# Substitutions in a minibinder against a Halobacteriales cyclase

The starting design is an 80-residue helical minibinder that lays its first helix across a largely hydrophobic patch on a cyclase from Halobacteriales, with its second helix alongside. All structures here, and all gains, losses and ties, are computed estimates rather than measurements.

Target sequence: MVTPETMVTIRLETHVDAPTERVFDLARSVDVRRTAAGSGVAPIAGAVAGLSEPGESTVWRVSLLGKRFELTTKVTAYSRPNHFRWTMTDGPMETFVHDHFFGFEDADDPEDGTVLRDVLTFETPLGPVGRVFDRAAEQRFTSILEERNAFVKRVAESDEWTQYVAE

Starting binder sequence: SDYEKKDRMLLKLKFLAALTLYAAANDPEITIEELKKAFKPVIKQLKKLAKSKDEDIRRRAKRLLAFAKMQKGIVISDRQ

Backbone model:
Amino acid sequence: MVTPETMVTIRLETHVDAPTERVFDLARSVDVRRTAAGSGVAPIAGAVAGLSEPGESTVWRVSLLGKRFELTTKVTAYSRPNHFRWTMTDGPMETFVHDHFFGFEDADDPEDGTVLRDVLTFETPLGPVGRVFDRAAEQRFTSILEERNAFVKRVAESDEWTQYVAE
Amino acid sequence: SDYEKKDRMLLKLKFLAALTLYAAANDPEITIEELKKAFKPVIKQLKKLAKSKDEDIRRRAKRLLAFAKMQKGIVISDRQ
Repeated sequence: MVTPETMVTIRLETHVDAPTERVFDLARSVDVRRTAAGSGVAPIAGAVAGLSEPGESTVWRVSLLGKRFELTTKVTAYSRPNHFRWTMTDGPMETFVHDHFFGFEDADDPEDGTVLRDVLTFETPLGPVGRVFDRAAEQRFTSILEERNAFVKRVAESDEWTQYVAE
Repeated sequence: SDYEKKDRMLLKLKFLAALTLYAAANDPEITIEELKKAFKPVIKQLKKLAKSKDEDIRRRAKRLLAFAKMQKGIVISDRQ
């Protein structure tokens, strides 16, 4: 009898000194992901440029110790500028769902910054021996998300954002 | 199809092998027992696929099996 796989949840919180709509659009920009150095994640098929729109899919190449894996995500929930979700529709995981939540730093001053919260939940294949797999995947994807979010923060807080978001 | 099922299993096994090696390189608390436990189901499934009637699946499985066995030996030896 195979026991259920353990779900892994990664939660990150990033404080960005920029308007929420800007941070939201930067986080869904495929071009931002392409430019973010050191993440080991690149778009290779589907929607490979511009802002990810509801229902669009992108095939991502993910690097792990020099080995390359493909993971297809689709925008499966979208409420601008507060939330969007990428769901894996093809790839090596059993499940992979990534929620992006955007709130005001100060509710009394909506233009005084954004809190970006990432919630990534996934299951690795092959069931109950997965704690080693889970720890490794958690470590790798946390690193990927931290690099993406550091880049979003830097771009959003500078004049660089105009390169990615036209209006 | 039977080919698509086996192809997808090879993808998953390649991914899990890579994750195990990533853990060995980056998790200082990982034990020899944990590494053996992680490699065991991967190698078992690869041995099964290495007997596939499909030449492509068989060839890919044998290559990945050889890689996984070699890497298991290396990472366990490094901890002893």

In the binder's first helix, Phe15 rests against the target's Phe69, Pro92, Met93 and Pro125, while Leu16, Ala18, Leu19 and Tyr22 extend the contact toward the target's Leu64 and the helix carrying Phe133 and Ala136. The binder's Arg8 and Lys12 form salt bridges with the target's Asp90 and Glu94, respectively. From the second helix, Ala38 meets the target's Val132 and Phe133.

Each trial alters the best design so far, called the reference, and is compared with it. Substitutions always refer to the binder.

## Trial 1: p.Gln45His

Does p.Gln45His help or hurt predicted binding? Neither. Gln45, in the second helix, has no steady contact with the target, whereas histidine reaches the target's Leu126. This extra touch seems too peripheral to matter, and the starting design remains the reference.

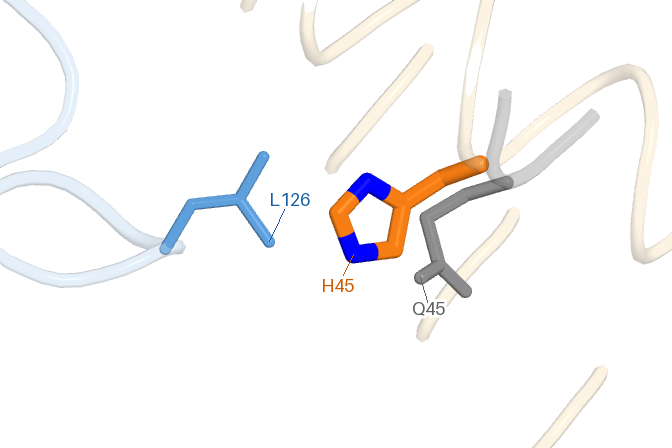
The p.Gln45His site beside the target's Leu126, with the old side chain in gray, the new one in orange and the target in blue. The close-ups each come from a single predicted structure, whose polar contacts are dashed; a bond that most other predictions lack is treated as absent in the text.

## Trial 2: p.Phe15Glu

How does p.Phe15Glu fare against the reference? It is predicted to fare far worse. Phe15 fits among the target's Phe69, Pro92, Met93 and Pro125, and with glutamate the binder cannot be reliably placed on the target. Trading an aromatic ring for a charge in these nonpolar surroundings probably removes an anchor and adds a cost for shedding water. Phe15 stays.

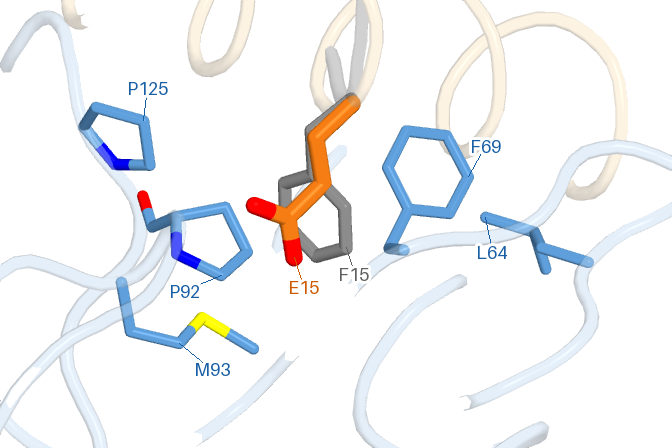
The p.Phe15Glu variant laid onto the earlier pose, with the target's Phe69, Pro92, Met93 and Pro125.

## Trial 3: p.Tyr22Ile

Does the p.Tyr22Ile variant lose affinity? Yes, affinity is predicted to fall. Tyr22, late in the first helix, spans from the target's Leu64 and Leu65 to Ala136, Gln139 and Arg140. Isoleucine lets go of Ala136 and Gln139, and the binder's Leu19 loses the target's Leu64 and Ala136. Despite some new contacts elsewhere, the shorter, branched side chain seems to fill this gap less well, so Tyr22 stays.

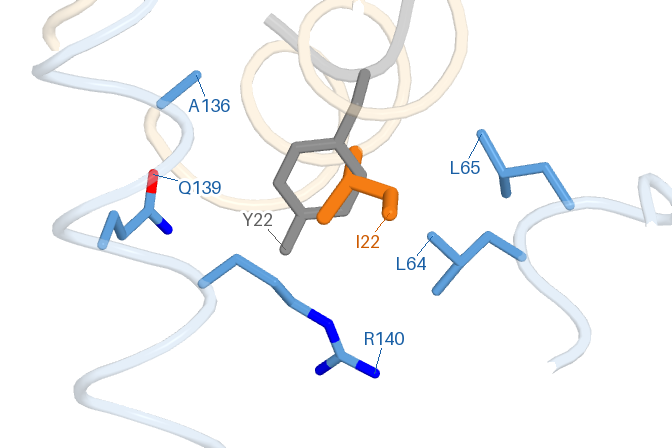
The p.Tyr22Ile site with the target's Leu64, Leu65, Ala136, Gln139 and Arg140.

## Trial 4: p.Leu19Pro and p.Lys37Ala

Should p.Leu19Pro with p.Lys37Ala be kept or tossed? Toss the pair, as predicted binding worsens greatly. The binder's Leu19 lies against the target's Leu64, Ala136 and Ala137, while its Lys37 only grazes the target's Val129. The variant has no dependable bound arrangement. Proline lacks the backbone hydrogen that a helix needs, making it the likelier culprit, though the two changes are not separated.

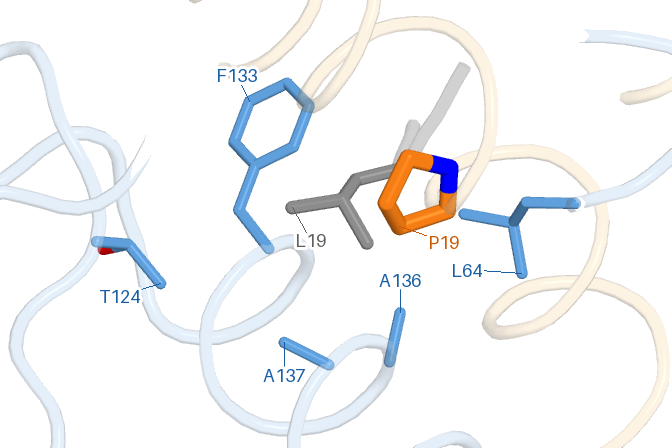
The p.Leu19Pro site with the target's Leu64, Phe133, Ala136 and Ala137.

## Trial 5: p.Ala18Val and p.Pro41Trp

What do p.Ala18Val and p.Pro41Trp mean for target engagement? Engagement is predicted to be much stronger. In the first helix, Val18 keeps alanine's contacts with the target's Leu64 and Phe69 and adds Leu65 and Lys67. In the second, Pro41 only brushes the target's Val129, whereas tryptophan covers Leu126, Val129 and Phe133.

The binder's Glu34 loses its salt bridge to the target's Arg135, but the added hydrophobic burial plausibly outweighs that, and removing proline may steady the helix. The gain belongs to the pair, and both substitutions enter the new reference.

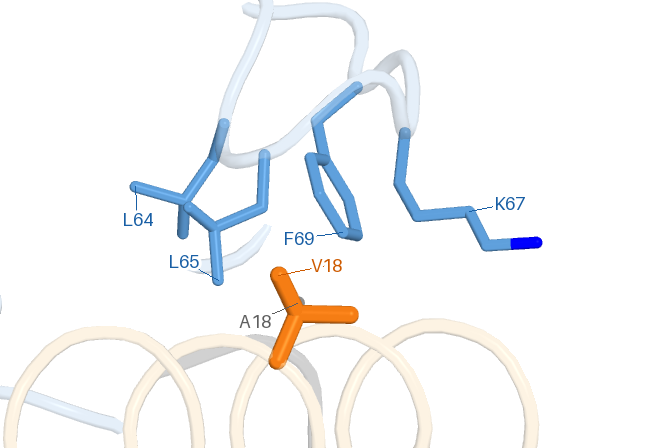
The p.Ala18Val site with the target's Leu64, Leu65, Lys67 and Phe69.

## Trial 6: p.Leu35Phe

Is p.Leu35Phe a help or a hindrance? It is predicted to hurt badly. Leu35, in the second helix, scarcely reaches the target's Val132, and phenylalanine makes no steady target contact. The binder's Leu19 and Tyr22 both lose the target's Leu64. The ring may disturb how the binder's helices fit together, but its own contacts do not explain the drop. Leu35 stays.

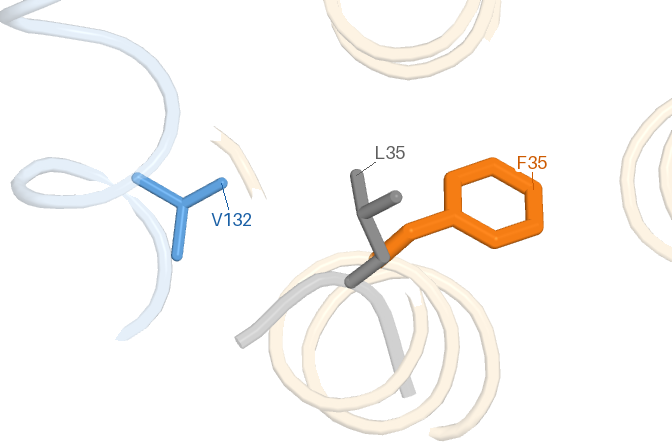
The p.Leu35Phe site with the target's Val132.

## Trial 7: p.Leu19Ala and p.Thr20Val

How does the variant with p.Leu19Ala and p.Thr20Val compare with the reference? It fares far worse in the prediction. The binder's Leu19 now nestles among the target's Leu64, Phe133, Ala136 and Ala137, a hollow that alanine hardly reaches. Val20 keeps threonine's contact with the target's Val132 and adds Phe133, but the binder's Phe15 slips off the target's Pro125. A cavity at position 19 is a plausible cause, though not an isolated one. Neither change is kept.

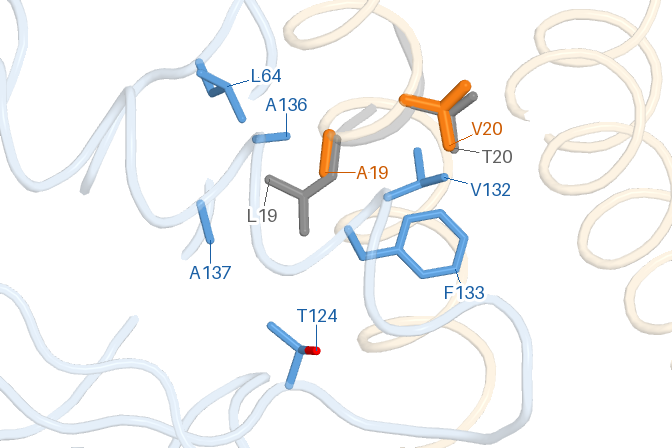
The p.Leu19Ala and p.Thr20Val sites with the target's Leu64, Val132, Phe133, Ala136 and Ala137.

## Trial 8: p.Leu13Lys and p.Ala38Pro

Do p.Leu13Lys and p.Ala38Pro cost the binder affinity? Yes, a large loss is predicted. In the reference, Leu13 touches the target's Leu126, and Ala38 sits against the target's Val132 and Phe133. The variant cannot be positioned with any certainty. Lysine brings charge to a hydrophobic contact and proline may distort the second helix, so either could be responsible. Both are dropped.

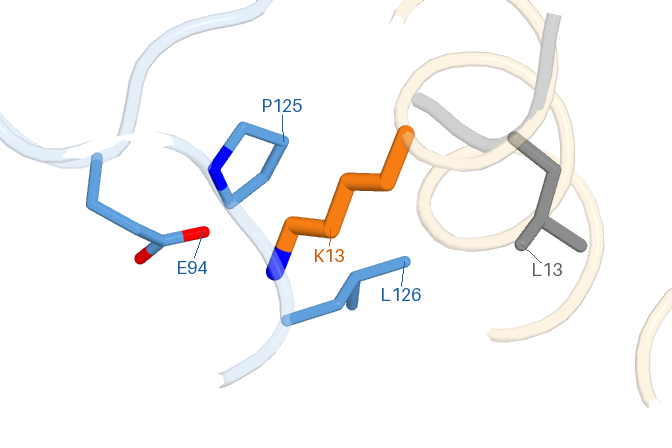
The p.Leu13Lys site, laid onto the earlier pose, with the target's Glu94, Pro125 and Leu126.

## Trial 9: p.Trp41Phe

Is p.Trp41Phe one to keep or to toss? Keep it, since predicted binding improves. Phenylalanine meets the target's Leu126, Val129 and Phe133 just as tryptophan does, and the binder's Ile30 loses its touch on the target's Arg135. These contacts do not explain the gain, although a smaller, wholly nonpolar ring may sit more comfortably here. The reference now carries Val18 and Phe41.

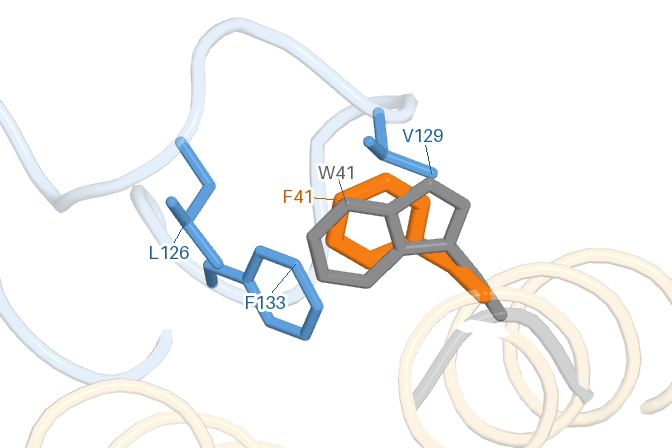
The p.Trp41Phe site with the target's Leu126, Val129 and Phe133.

## Trial 10: p.Lys12Met and p.Glu34Asp

What follows for engagement from p.Lys12Met and p.Glu34Asp? It is expected to be much weaker. Met12 touches the target's Pro125 and Leu126 but cannot reproduce lysine's salt bridge to Glu94. In the second helix, Glu34 pairs with the target's Arg131 in this reference, while the shorter aspartate only meets Val132. Losing these charge pairs probably outweighs the new hydrogen bonds from the binder's Arg8 to the target's backbone, but each change's share is unknown. The reference stands.

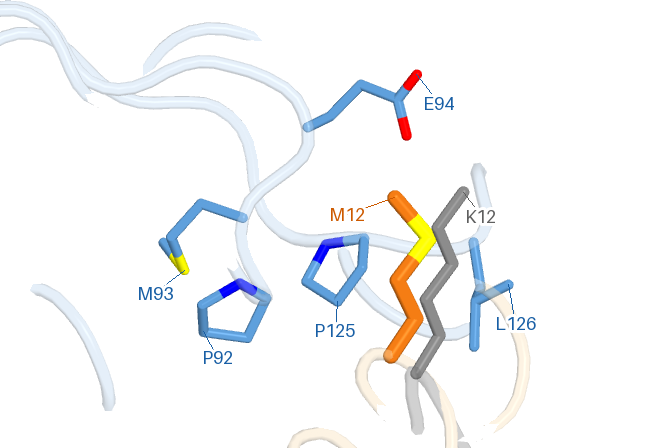
The p.Lys12Met site with the target's Glu94, Pro125 and Leu126.

## Trial 11: p.Leu19Glu

Does p.Leu19Glu help or hurt? It hurts predicted binding severely. The binder's Leu19 fills the space between the target's Leu64, Phe133, Ala136 and Ala137, and glutamate leaves no trustworthy model of the complex. Together with the proline and alanine variants, this suggests that the site needs nonpolar bulk on an intact helix. Leu19 stays.

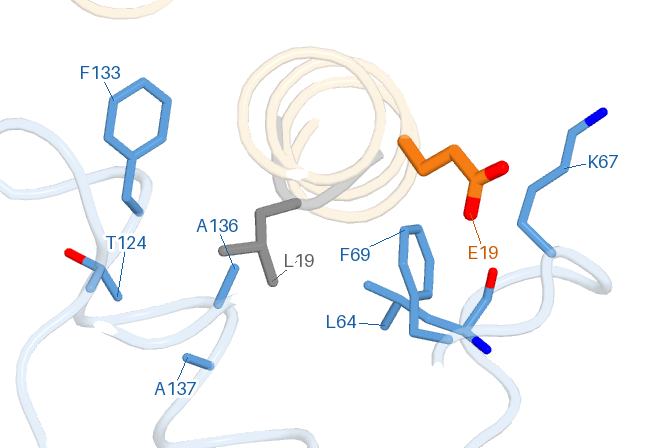
The p.Leu19Glu variant laid onto the earlier pose, with the target's Leu64, Phe133, Ala136 and Ala137.

## Trial 12: p.Ala38Val

How does p.Ala38Val measure up to the reference? It is computed to fare far worse. Valine retains alanine's contacts with the target's Val132 and Phe133 and adds Val129, yet the binder's Leu19 loses the target's Leu64 and Ala136. The second helix probably lies so close to the target here that extra bulk pries the first out of place. Ala38 stays.

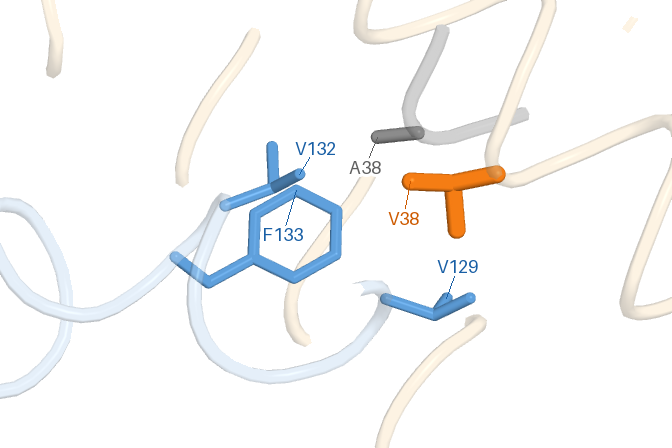
The p.Ala38Val site with the target's Val129, Val132 and Phe133.

## Trial 13: p.Met9Leu and p.Val18Ala

Is affinity lost with p.Met9Leu and p.Val18Ala? No, predicted affinity is about the same. Leu9, early in the first helix, touches the target's Leu126 as methionine does. Ala18 gives up the target's Leu65 but holds Leu64, Lys67 and Phe69. This hints that position 41 supplies much of the gain in trial 5, though Leu9 could be masking a loss. The reference keeps Met9 and Val18.

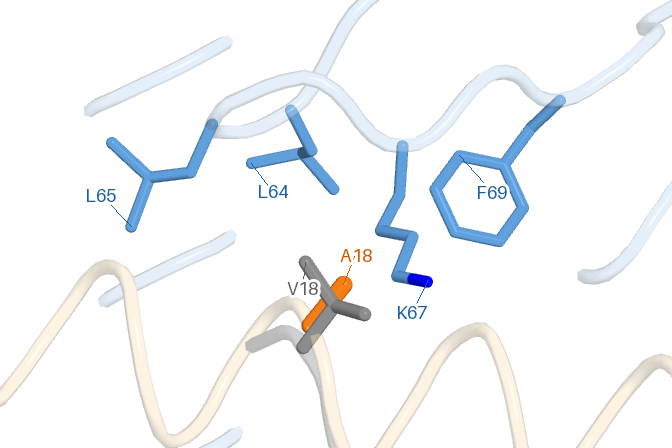
The p.Val18Ala site with the target's Leu64, Leu65, Lys67 and Phe69.

## Trial 14: p.Lys12Pro and p.Tyr22Phe

Should p.Lys12Pro with p.Tyr22Phe be kept or tossed? Toss them, because modelled binding is far worse. Phe22 touches the same target residues as tyrosine. Pro12 meets the target's Pro125 and Leu126 but forfeits the salt bridge to Glu94, and the binder's Arg8 also parts from the target's Asp90. Lost charge pairing and a strained first helix are likely causes, although a role for tyrosine's hydroxyl cannot be excluded.

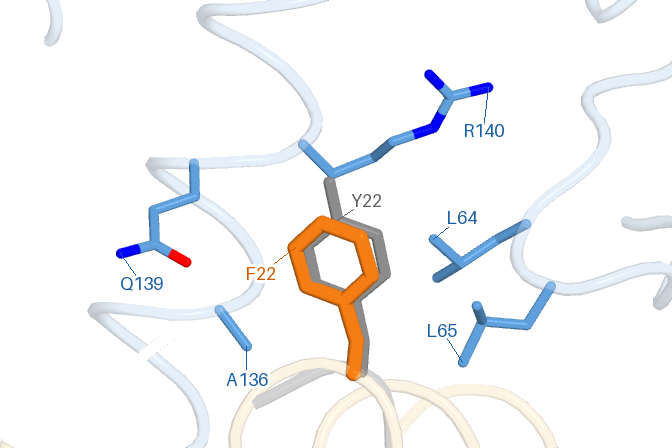
The p.Tyr22Phe site with the target's Leu64, Leu65, Ala136, Gln139 and Arg140.

## Trial 15: p.Leu16Met and p.Tyr22Lys

What is the consequence of p.Leu16Met and p.Tyr22Lys for engagement? The prediction is much weaker engagement. Met16 keeps leucine's contacts with the target's Pro125, Leu126 and Phe133, and Lys22 keeps tyrosine's. Elsewhere, the binder's Phe41 loses the target's Phe133, and its Asp27 no longer rests against the target's Gln139. The contacts say little about so large a drop. Flexible chains may fit less snugly, and lysine puts a positive charge near the target's Arg140. Neither change is kept.

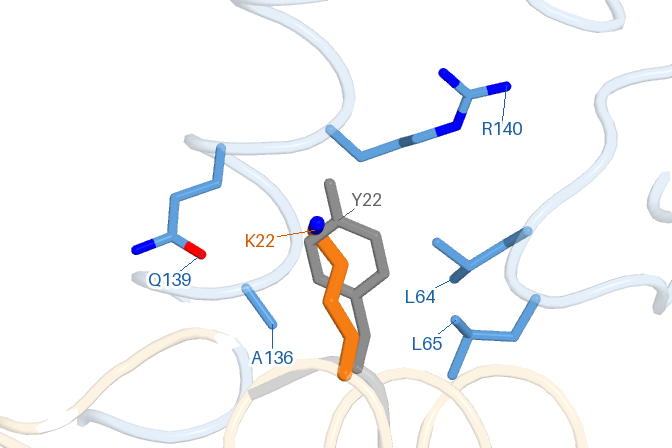
The p.Tyr22Lys site with the target's Leu64, Leu65, Ala136, Gln139 and Arg140.

## Trial 16: p.Thr20Phe

Does p.Thr20Phe help or hurt the binder? It is predicted to hurt greatly. Thr20 touches the target's Val132, whereas phenylalanine meets Phe133 instead. The binder's Leu19 and Tyr22 both lose the target's Leu64, and Tyr22 also loses Leu65. The ring seems to act as a wedge, easing the first helix away from those leucines. Thr20 stays.

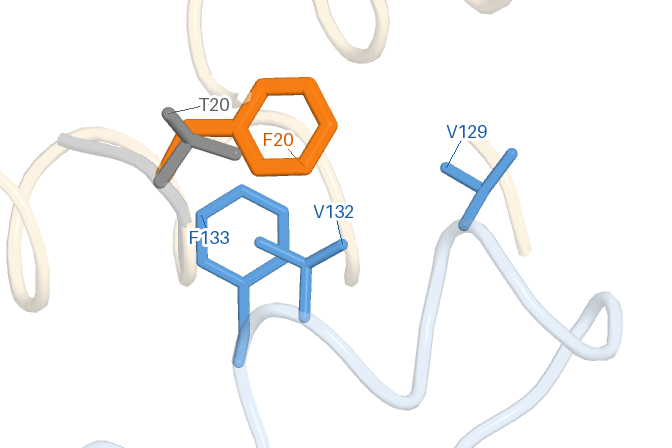
The p.Thr20Phe site with the target's Val129, Val132 and Phe133.

## Trial 17: p.Lys14Tyr and p.Ala23Leu

How do p.Lys14Tyr and p.Ala23Leu fare relative to the reference? They are predicted to fare far worse. Tyr14 adds the target's Lys67 to lysine's contact with Phe69. Ala23 only skims the target's Val132 and Ala136, while leucine presses against them and Arg135. Meanwhile, the binder's Val18 loses the target's Leu65, its Thr20 loses Val132, and its Glu29 loses a backbone hydrogen bond to Arg131. Crowding is plausible, but cannot be pinned on either change. The reference stands.

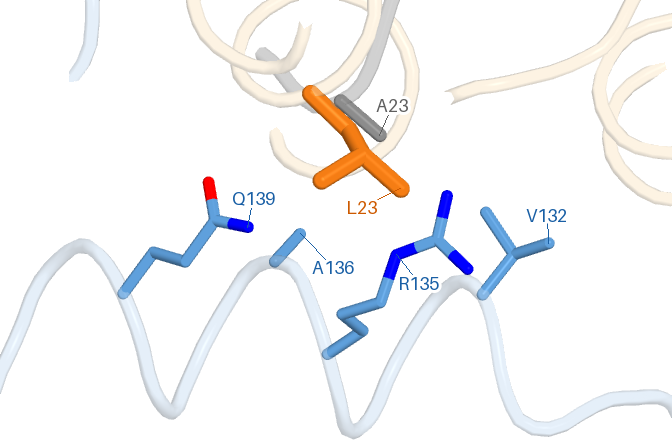
The p.Ala23Leu site with the target's Val132, Arg135, Ala136 and Gln139.

## Trial 18: p.Phe15Ala

Does the p.Phe15Ala variant lose affinity? Yes, the computed loss is large. Alanine still touches the target's Phe69 and Pro92 but no longer reaches Met93 or Pro125. The binder shifts on the target, and its Met9 and Leu13 lose the target's Leu126. Since no charge is introduced this time, the ring itself appears to be what anchors the helix. Phe15 stays.

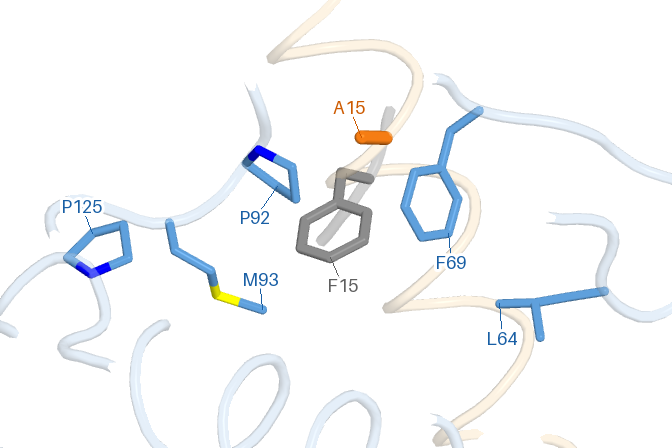
The p.Phe15Ala site with the target's Phe69, Pro92, Met93 and Pro125.

## The resulting design

The best design overall is the reference from trial 9, which differs from the start by p.Ala18Val and p.Pro41Phe. It is predicted to bind far better than the starting design, and its interface is modelled with confidence.

Final binder sequence: SDYEKKDRMLLKLKFLAVLTLYAAANDPEITIEELKKAFKFVIKQLKKLAKSKDEDIRRRAKRLLAFAKMQKGIVISDRQ

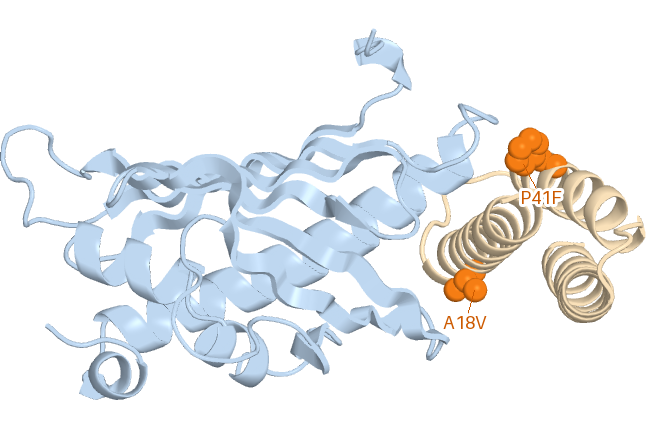
The whole final complex, with the target in pale blue, the binder in pale orange and the side chains that differ from the start as orange spheres.

## What this target wants from a binder

The predictions favor a hydrophobic face on the binder's first helix. Phe15 supplies a ring for the target's Phe69, Pro92, Met93 and Pro125, Leu19 fills the hollow between Leu64 and Ala136, and Tyr22 reaches from Leu65 to Arg140 more effectively than isoleucine. On the second helix, they favor an aromatic residue at position 41 over the target's Leu126, Val129 and Phe133, with phenylalanine ahead of tryptophan.

Around this core, they favor keeping the binder's Lys12 and Glu34 to pair with the target's Glu94 and Arg131, although that evidence comes only from paired substitutions. Binder positions 9, 18 and 45 appear tolerant of the modest changes tried.

The predictions disfavor negative charge or lost bulk at binder positions 15 and 19, and every variant that introduces a helical proline fares far worse. They also disfavor enlarging Thr20, Leu35, Ala38 and possibly Ala23. An added contact seems to be worth little if it unseats the first helix.